# Fitting a nanobody to a DUF2185 protein

How can one binder cover a nonpolar patch while also satisfying the polar groups around it? The site on this DUF2185 domain-containing protein from Chitinophaga mixes strand residues that gain from shedding water with acidic side chains and backbone groups that are costly to bury without a partner.

Target sequence: MNSFNDPLNTAVFTTRFVIKDGELIHHVFHHEDDGAWEFTGATQAQDDKDYMVVALEEIIMRDATVMELSDLPLGEGAYRPSKDAPWQRFELENH

Starting nanobody (VHH): QVQLVESGGGLVQAGGSLRLSCAASRRFLIIGDMAWFRQAPGKEREFVAKIGGSDDSTTYGDSVKGRFTISRDKGKNTVYLQMDSLKPEDTAVYYCAAAVRLYADGSPDDYDYWGQGTQVTVSS

All structures and binding outcomes here are computed rather than measured. Numbering is sequential along each chain, not an antibody scheme, and residues belong to the binder unless marked as the target's.

In the starting model, CDR1 sets R27 against target F13 and in a salt bridge with target D34. F28 rests on target D34 and G35, and I31 on target A11 and F13. In CDR3, V100 and L102 form backbone hydrogen bonds with target A11 and N9 respectively, while R101 lies along a target loop.

## Y103R

Should Y103R be a priority when choosing binders to make? No, predicted binding falls. Y103 in CDR3 has no steady contact with the target, yet with arginine there the binder cannot be placed reliably. The contacts do not explain the loss, and the starting design stays.

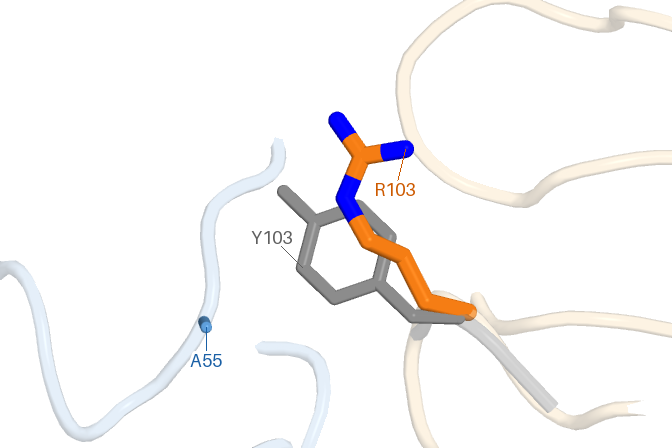
Y103R near target A55, with the old side chain gray, the new one orange and the target blue. Dashes in these pictures mark polar contacts in a single prediction; the text goes by what most predictions agree on, which may be fewer bonds.

## R101S

Does predicted binding rise after R101S? No, it falls. R101 in CDR3 lies against the target loop at P7, N9 and T10, and the serine variant has no dependable pose. Serine is probably too short to cover that surface, so R101 stays.

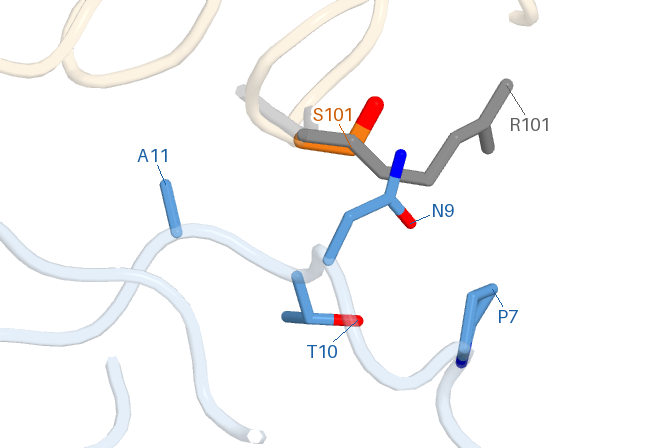
R101S beside target P7, N9, T10 and A11.

## L102Y

Is L102Y an upgrade or a downgrade? It is a large predicted downgrade. L102 hydrogen-bonds to target N9 through its backbone and nestles its side chain against target A11, V54 and A55. The variant's placement is uncertain, suggesting that a bulky ring with a polar tip fits this nonpolar spot poorly.

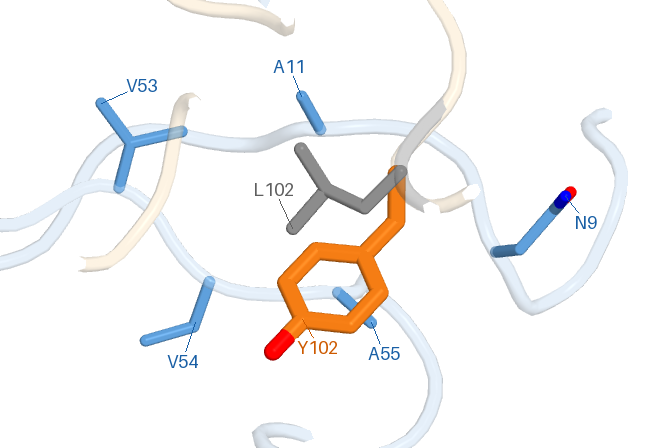
L102Y among target N9, A11, V53, V54 and A55.

## R27P and S54D

Would ordering R27P with S54D give a better binder? No, a far worse one is predicted, with no trustworthy pose. Proline cannot reproduce the R27 salt bridge to target D34, and it constrains the CDR1 backbone. S54 in CDR2 only grazes target V53, but aspartate brings negative charge toward an acidic surface. Either substitution could be responsible.

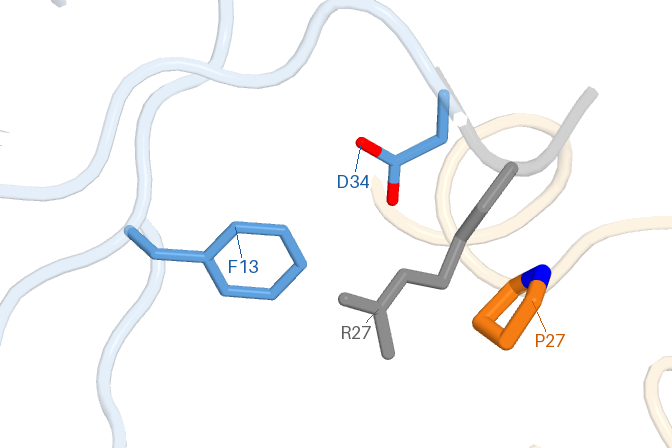
R27P beside target F13 and D34.

## S54I and V100R

Would S54I with V100R help or hurt the interaction? The pair is predicted to hurt. Isoleucine adds branched bulk where serine skims target V53, and arginine adds length and charge where the CDR3 backbone pairs with target A11. The resulting pose is too uncertain to show which matters.

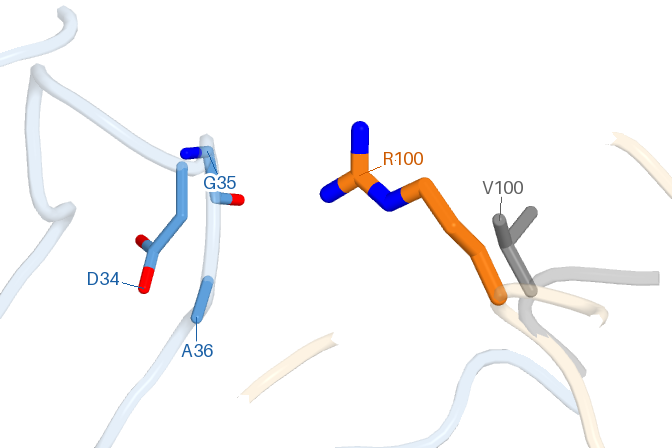
V100R near target D34, G35 and A36.

## R27T

Does the R27T variant hold the target more tightly? Seemingly not; its modelled grip loosens, and no reliable pose emerges. Short, neutral threonine probably cannot replace arginine's reach to target F13 or its charge pairing with target D34. The starting design remains the best design so far.

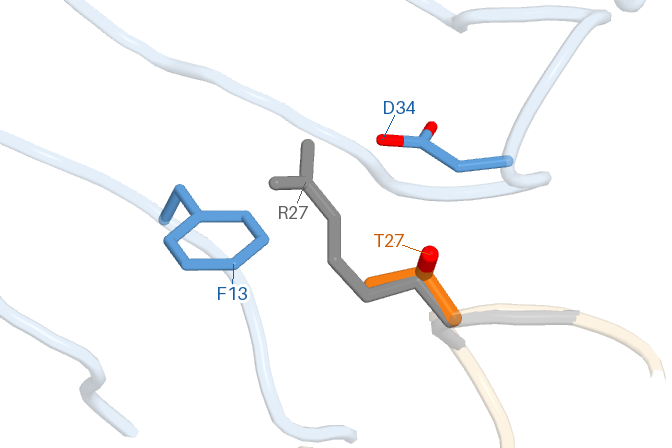
R27T, laid onto the earlier design's pose, beside target F13 and D34.

## R26D, I31P and S54A

Do R26D, I31P and S54A together deserve priority? There is no particular reason, as predicted binding is about unchanged. Position 26 in CDR1 loses its faint contact with target E32, D33 and D34. P31 keeps contact with target A11 and F13 and adds target V53, which A54 only brushes, as serine does.

The pose shifts: V2 meets target D34, while R27 leaves target F13 and F28 no longer leans on target D34. Gains and losses may cancel, and none of these substitutions is kept.

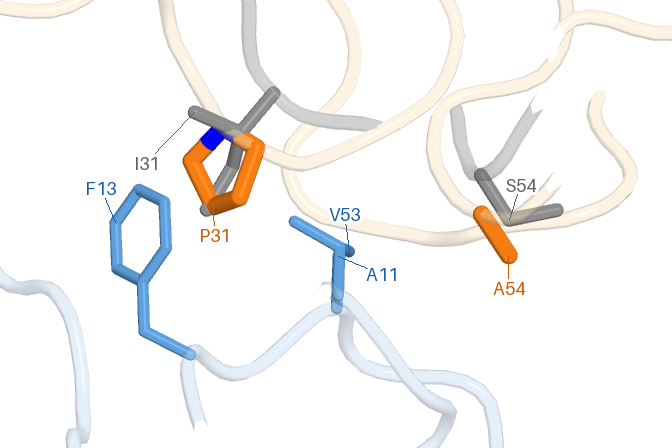
I31P and S54A with target A11, F13 and V53.

## S54R

Does computed binding rise after S54R? Yes, it rises. Where serine hardly reaches target V53, arginine forms a salt bridge with E58 on a target helix. Its length and positive charge likely let CDR2 use an acidic partner that serine cannot. This becomes the best design so far.

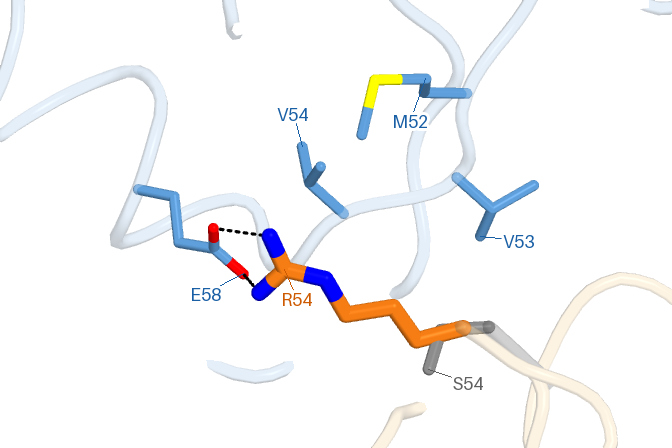
S54R with target M52, V53, V54 and E58.

## G32Q

Is adding G32Q an upgrade or a downgrade? The prediction is a steep downgrade. G32 in CDR1 sits just within reach of target A11, and with glutamine the binder finds no convincing placement. In this version of the loop, a side chain may lack room, or glycine's flexibility may be needed.

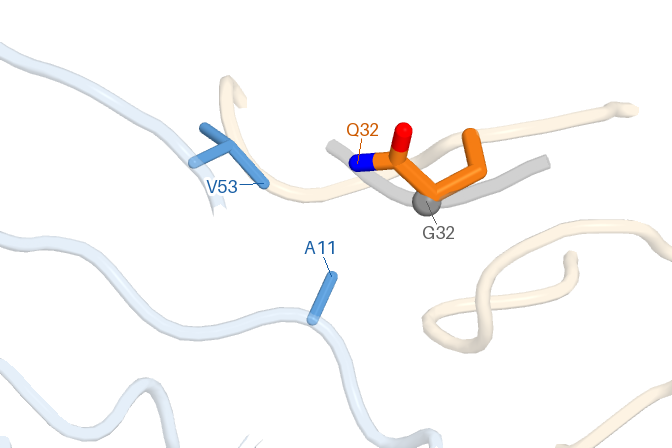
G32Q near target A11 and V53.

## R27I and G32D

Would ordering R27I with G32D yield a better binder? No, it is expected to be much worse, and its pose is unresolved. Isoleucine removes the charge that pairs with target D34, as threonine does in an earlier step. Aspartate puts a carboxylate near nonpolar target A11. Both are plausible costs, but this step cannot separate them.

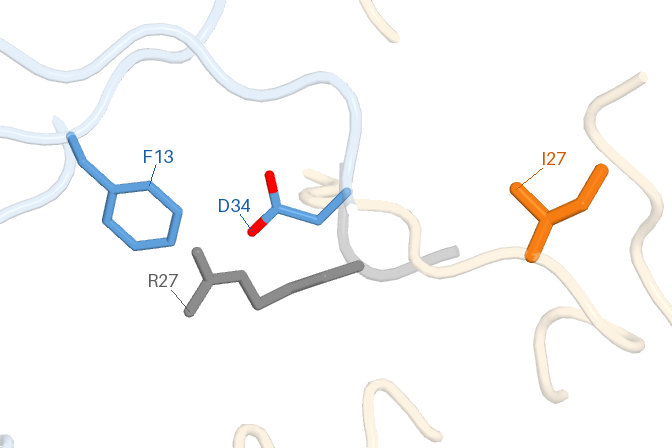
R27I, laid onto the earlier design's pose, beside target F13 and D34.

## F28R, R54Y and V100R

Would F28R, R54Y and V100R help or hurt? Neither, really, in the prediction. The pose shifts, and position 28 trades its contacts with target D34 and G35 for a salt bridge to target E38. Y54 leans on target V54 but forfeits the bridge to target E58. R100 keeps the backbone bond to target A11 and adds a hydrogen bond to the backbone of target D34.

Elsewhere, R27 leaves target F13 for target D48, and I30 replaces I31 against target A11. The exchanges appear to balance, and the design with S54R alone stays.

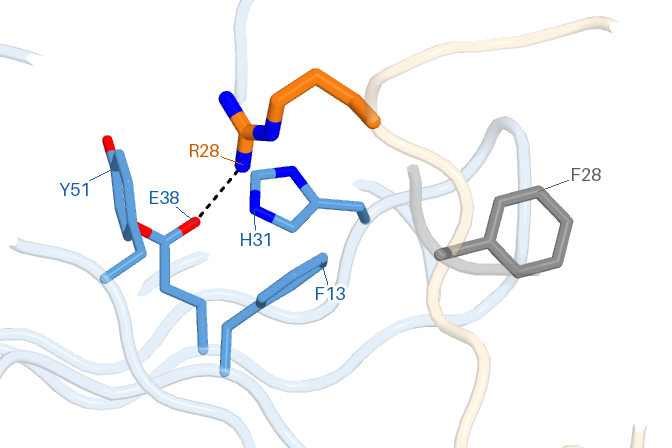
F28R with target F13, H31, E38 and Y51, the old binder laid onto the new pose.

## F28R and V100K

Does the variant with F28R and V100K hold on more tightly? Seemingly yes, according to the model. Position 28 gives up its backbone bond to target D34, but arginine lies against target F13 and H31 and forms salt bridges with target D33 and D34. A hydrocarbon stem with a charged tip plausibly suits this boundary between rings and acids. K100 preserves the backbone bond to target A11.

As the pose shifts, R27 leaves target F13 and R54 gains contact with target V54. The credit belongs to the pair, and both join S54R in the best design so far.

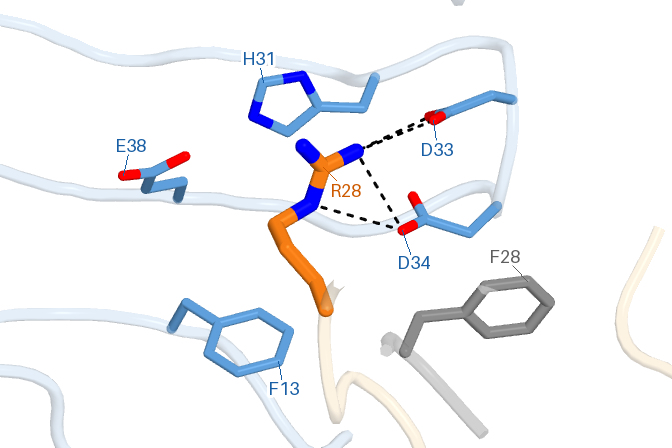
F28R with target F13, H31, D33, D34 and E38, the old binder laid onto the new pose.

## M34V, R54I and L102V

Should M34V, R54I and L102V move up the queue? No, predicted binding falls sharply. I54 still touches target V54 but cannot bridge to target E58. V102 keeps the hydrogen bonding to target N9 and the contact with target A11, yet no longer reaches target V54 and A55. Position 34 in CDR1 makes no lasting contact either way.

R101 also loses target P7. New salt bridges from R26 to target D33 and from R27 to target D48 apparently fail to cover the combined losses.

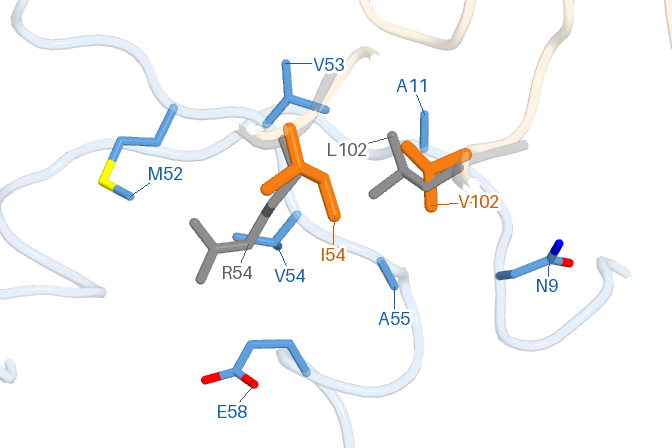
L102V and R54I with target N9, A11, V54, A55 and E58.

## G32Q and D110E

Does modelled binding rise after G32Q with D110E? No, it stays flat. Q32 now rests on target F13, where glycine only skims target A11, while position 110 in CDR3 stays off the target. R26 gains a salt bridge to target D33, and R27 meets target Y51.

The pair is not kept, but it shows that G32Q is not always damaging. The pose adopted with F28R and V100K may make room for glutamine, although a contribution from D110E cannot be excluded.

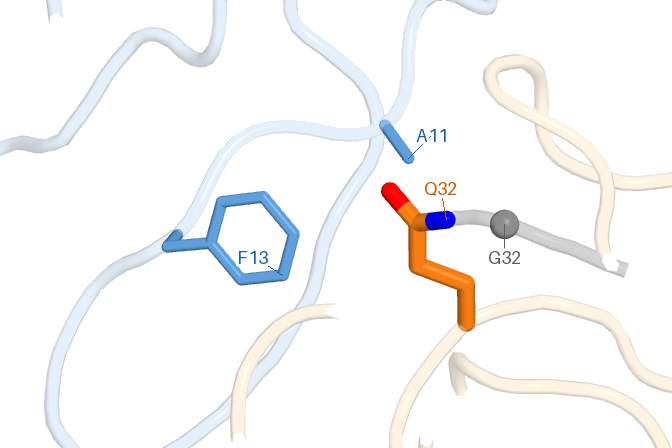
G32Q beside target A11 and F13.

## I31L, G32Q and P108E

Is the combination of I31L, G32Q and P108E an upgrade or a downgrade? It is a predicted upgrade. In the best design so far, I31 no longer has a steady target contact, whereas L31 reaches target F13 and V53. Leucine branches farther from the backbone, which may fit this nonpolar patch better. Q32 again meets target F13, and position 108 in CDR3 makes no persistent contact before or after.

L102 adds target V53, and R26 and R27 bridge to target D33 and D48 respectively. No substitution is isolated here, and all three are carried forward.

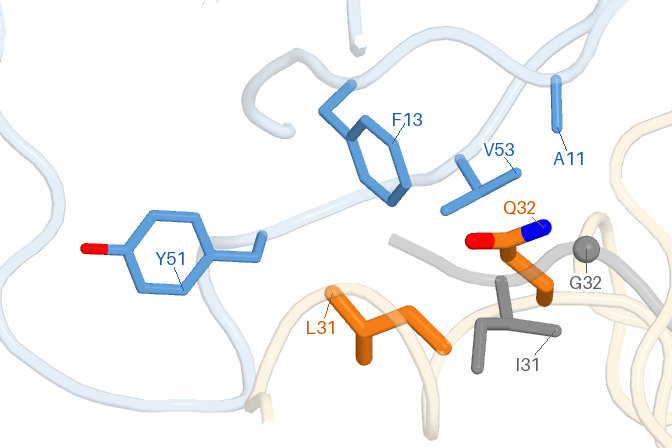
I31L and G32Q with target A11, F13, Y51 and V53, the old binder laid onto the new pose.

## A104P and S107T

Would ordering A104P with S107T give a better binder? No, an equivalent one is predicted. Neither CDR3 position engages the target before or after, so the added ring and methyl group seem to leave the interface alone. Neither is kept.

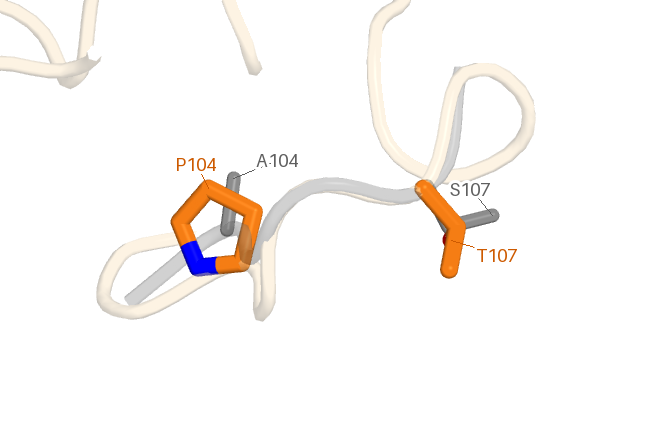
A104P and S107T, with no target residue close enough to draw.

## A104P

Would A104P alone help or hurt? Neither, really; computed binding is about the same. Proline, like alanine, makes no regular contact here. The loop seems to tolerate its rigidity without benefit, so A104 stays.

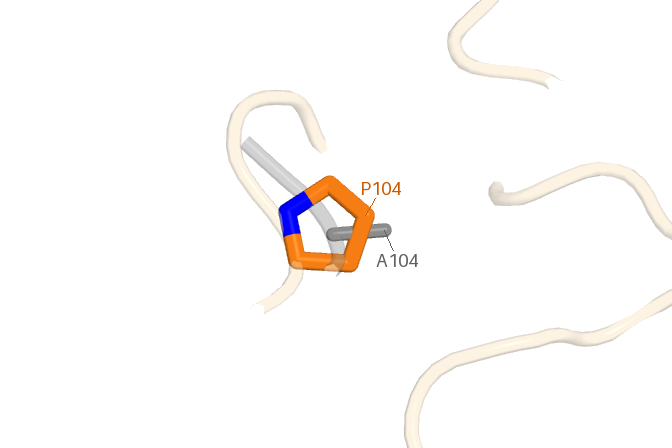
A104P, with no target residue close enough to draw.

## L31G and R54F

Does the variant with L31G and R54F grip the target more tightly? Seemingly not; its predicted hold loosens greatly. Glycine loses leucine's contact with target F13 and scarcely reaches target V53. Phenylalanine still lies against target V54 but gives up the salt bridge to target E58. Lost nonpolar cover and lost charge pairing may both contribute, and the pair is discarded.

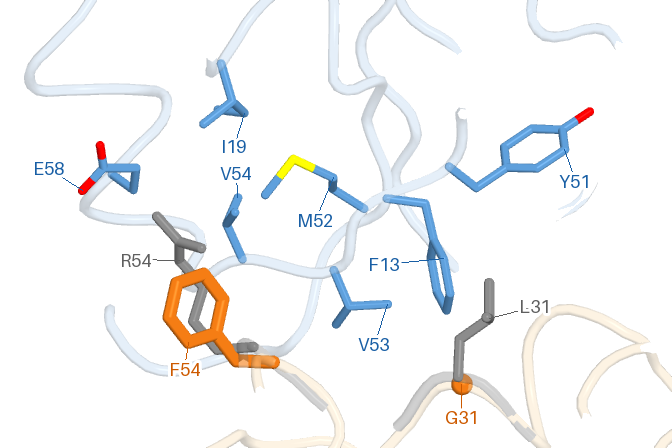
R54F and L31G with target F13, V53, V54 and E58.

## The resulting design

The best design overall carries F28R, I31L, G32Q, S54R, V100K and P108E. It is predicted to bind far better than the start, with a confidently modelled interface.

Final sequence: QVQLVESGGGLVQAGGSLRLSCAASRRRLILQDMAWFRQAPGKEREFVAKIGGRDDSTTYGDSVKGRFTISRDKGKNTVYLQMDSLKPEDTAVYYCAAAKRLYADGSEDDYDYWGQGTQVTVSS

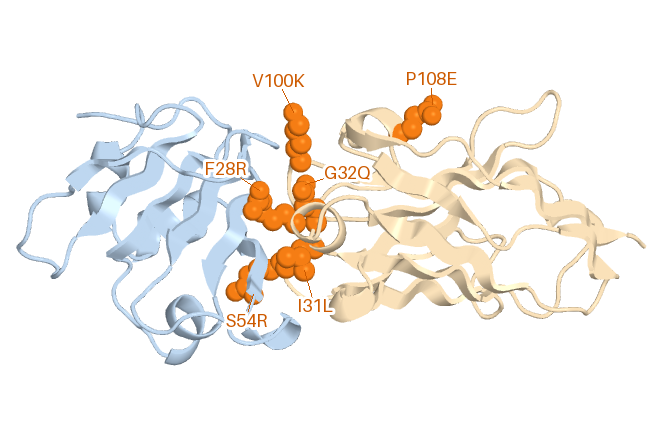
The final complex, with the target pale blue, the binder pale orange and side chains that differ from the start as orange spheres.

## What this target wants

The predictions favor long, positive side chains facing the target's acids: R26 at target D33, R27 at target D48, R28 at target D33 and D34, and R54 at target E58. Of the retained substitutions, only S54R shows its benefit in isolation. Framework residues K74 and G75 also meet target D48.

On the target's strands, they favor nonpolar cover of moderate size, with leucine at 31 against target F13 and V53, and leucine at 102 against target A11, V53, V54 and A55. The backbones of K100 and L102 pair with target A11 and N9, while the long R101 side chain follows the target loop.

The predictions argue against shortening R27 or R101, replacing L102 with tyrosine, or replacing Y103 with arginine. Combinations that remove R54 at best break even, and those that also shrink L31 or L102 fare far worse. Glutamine at 32 appears acceptable only with suitable surrounding residues and pose, while the substitutions tried at 104 and 107, away from the target, offer no predicted gain.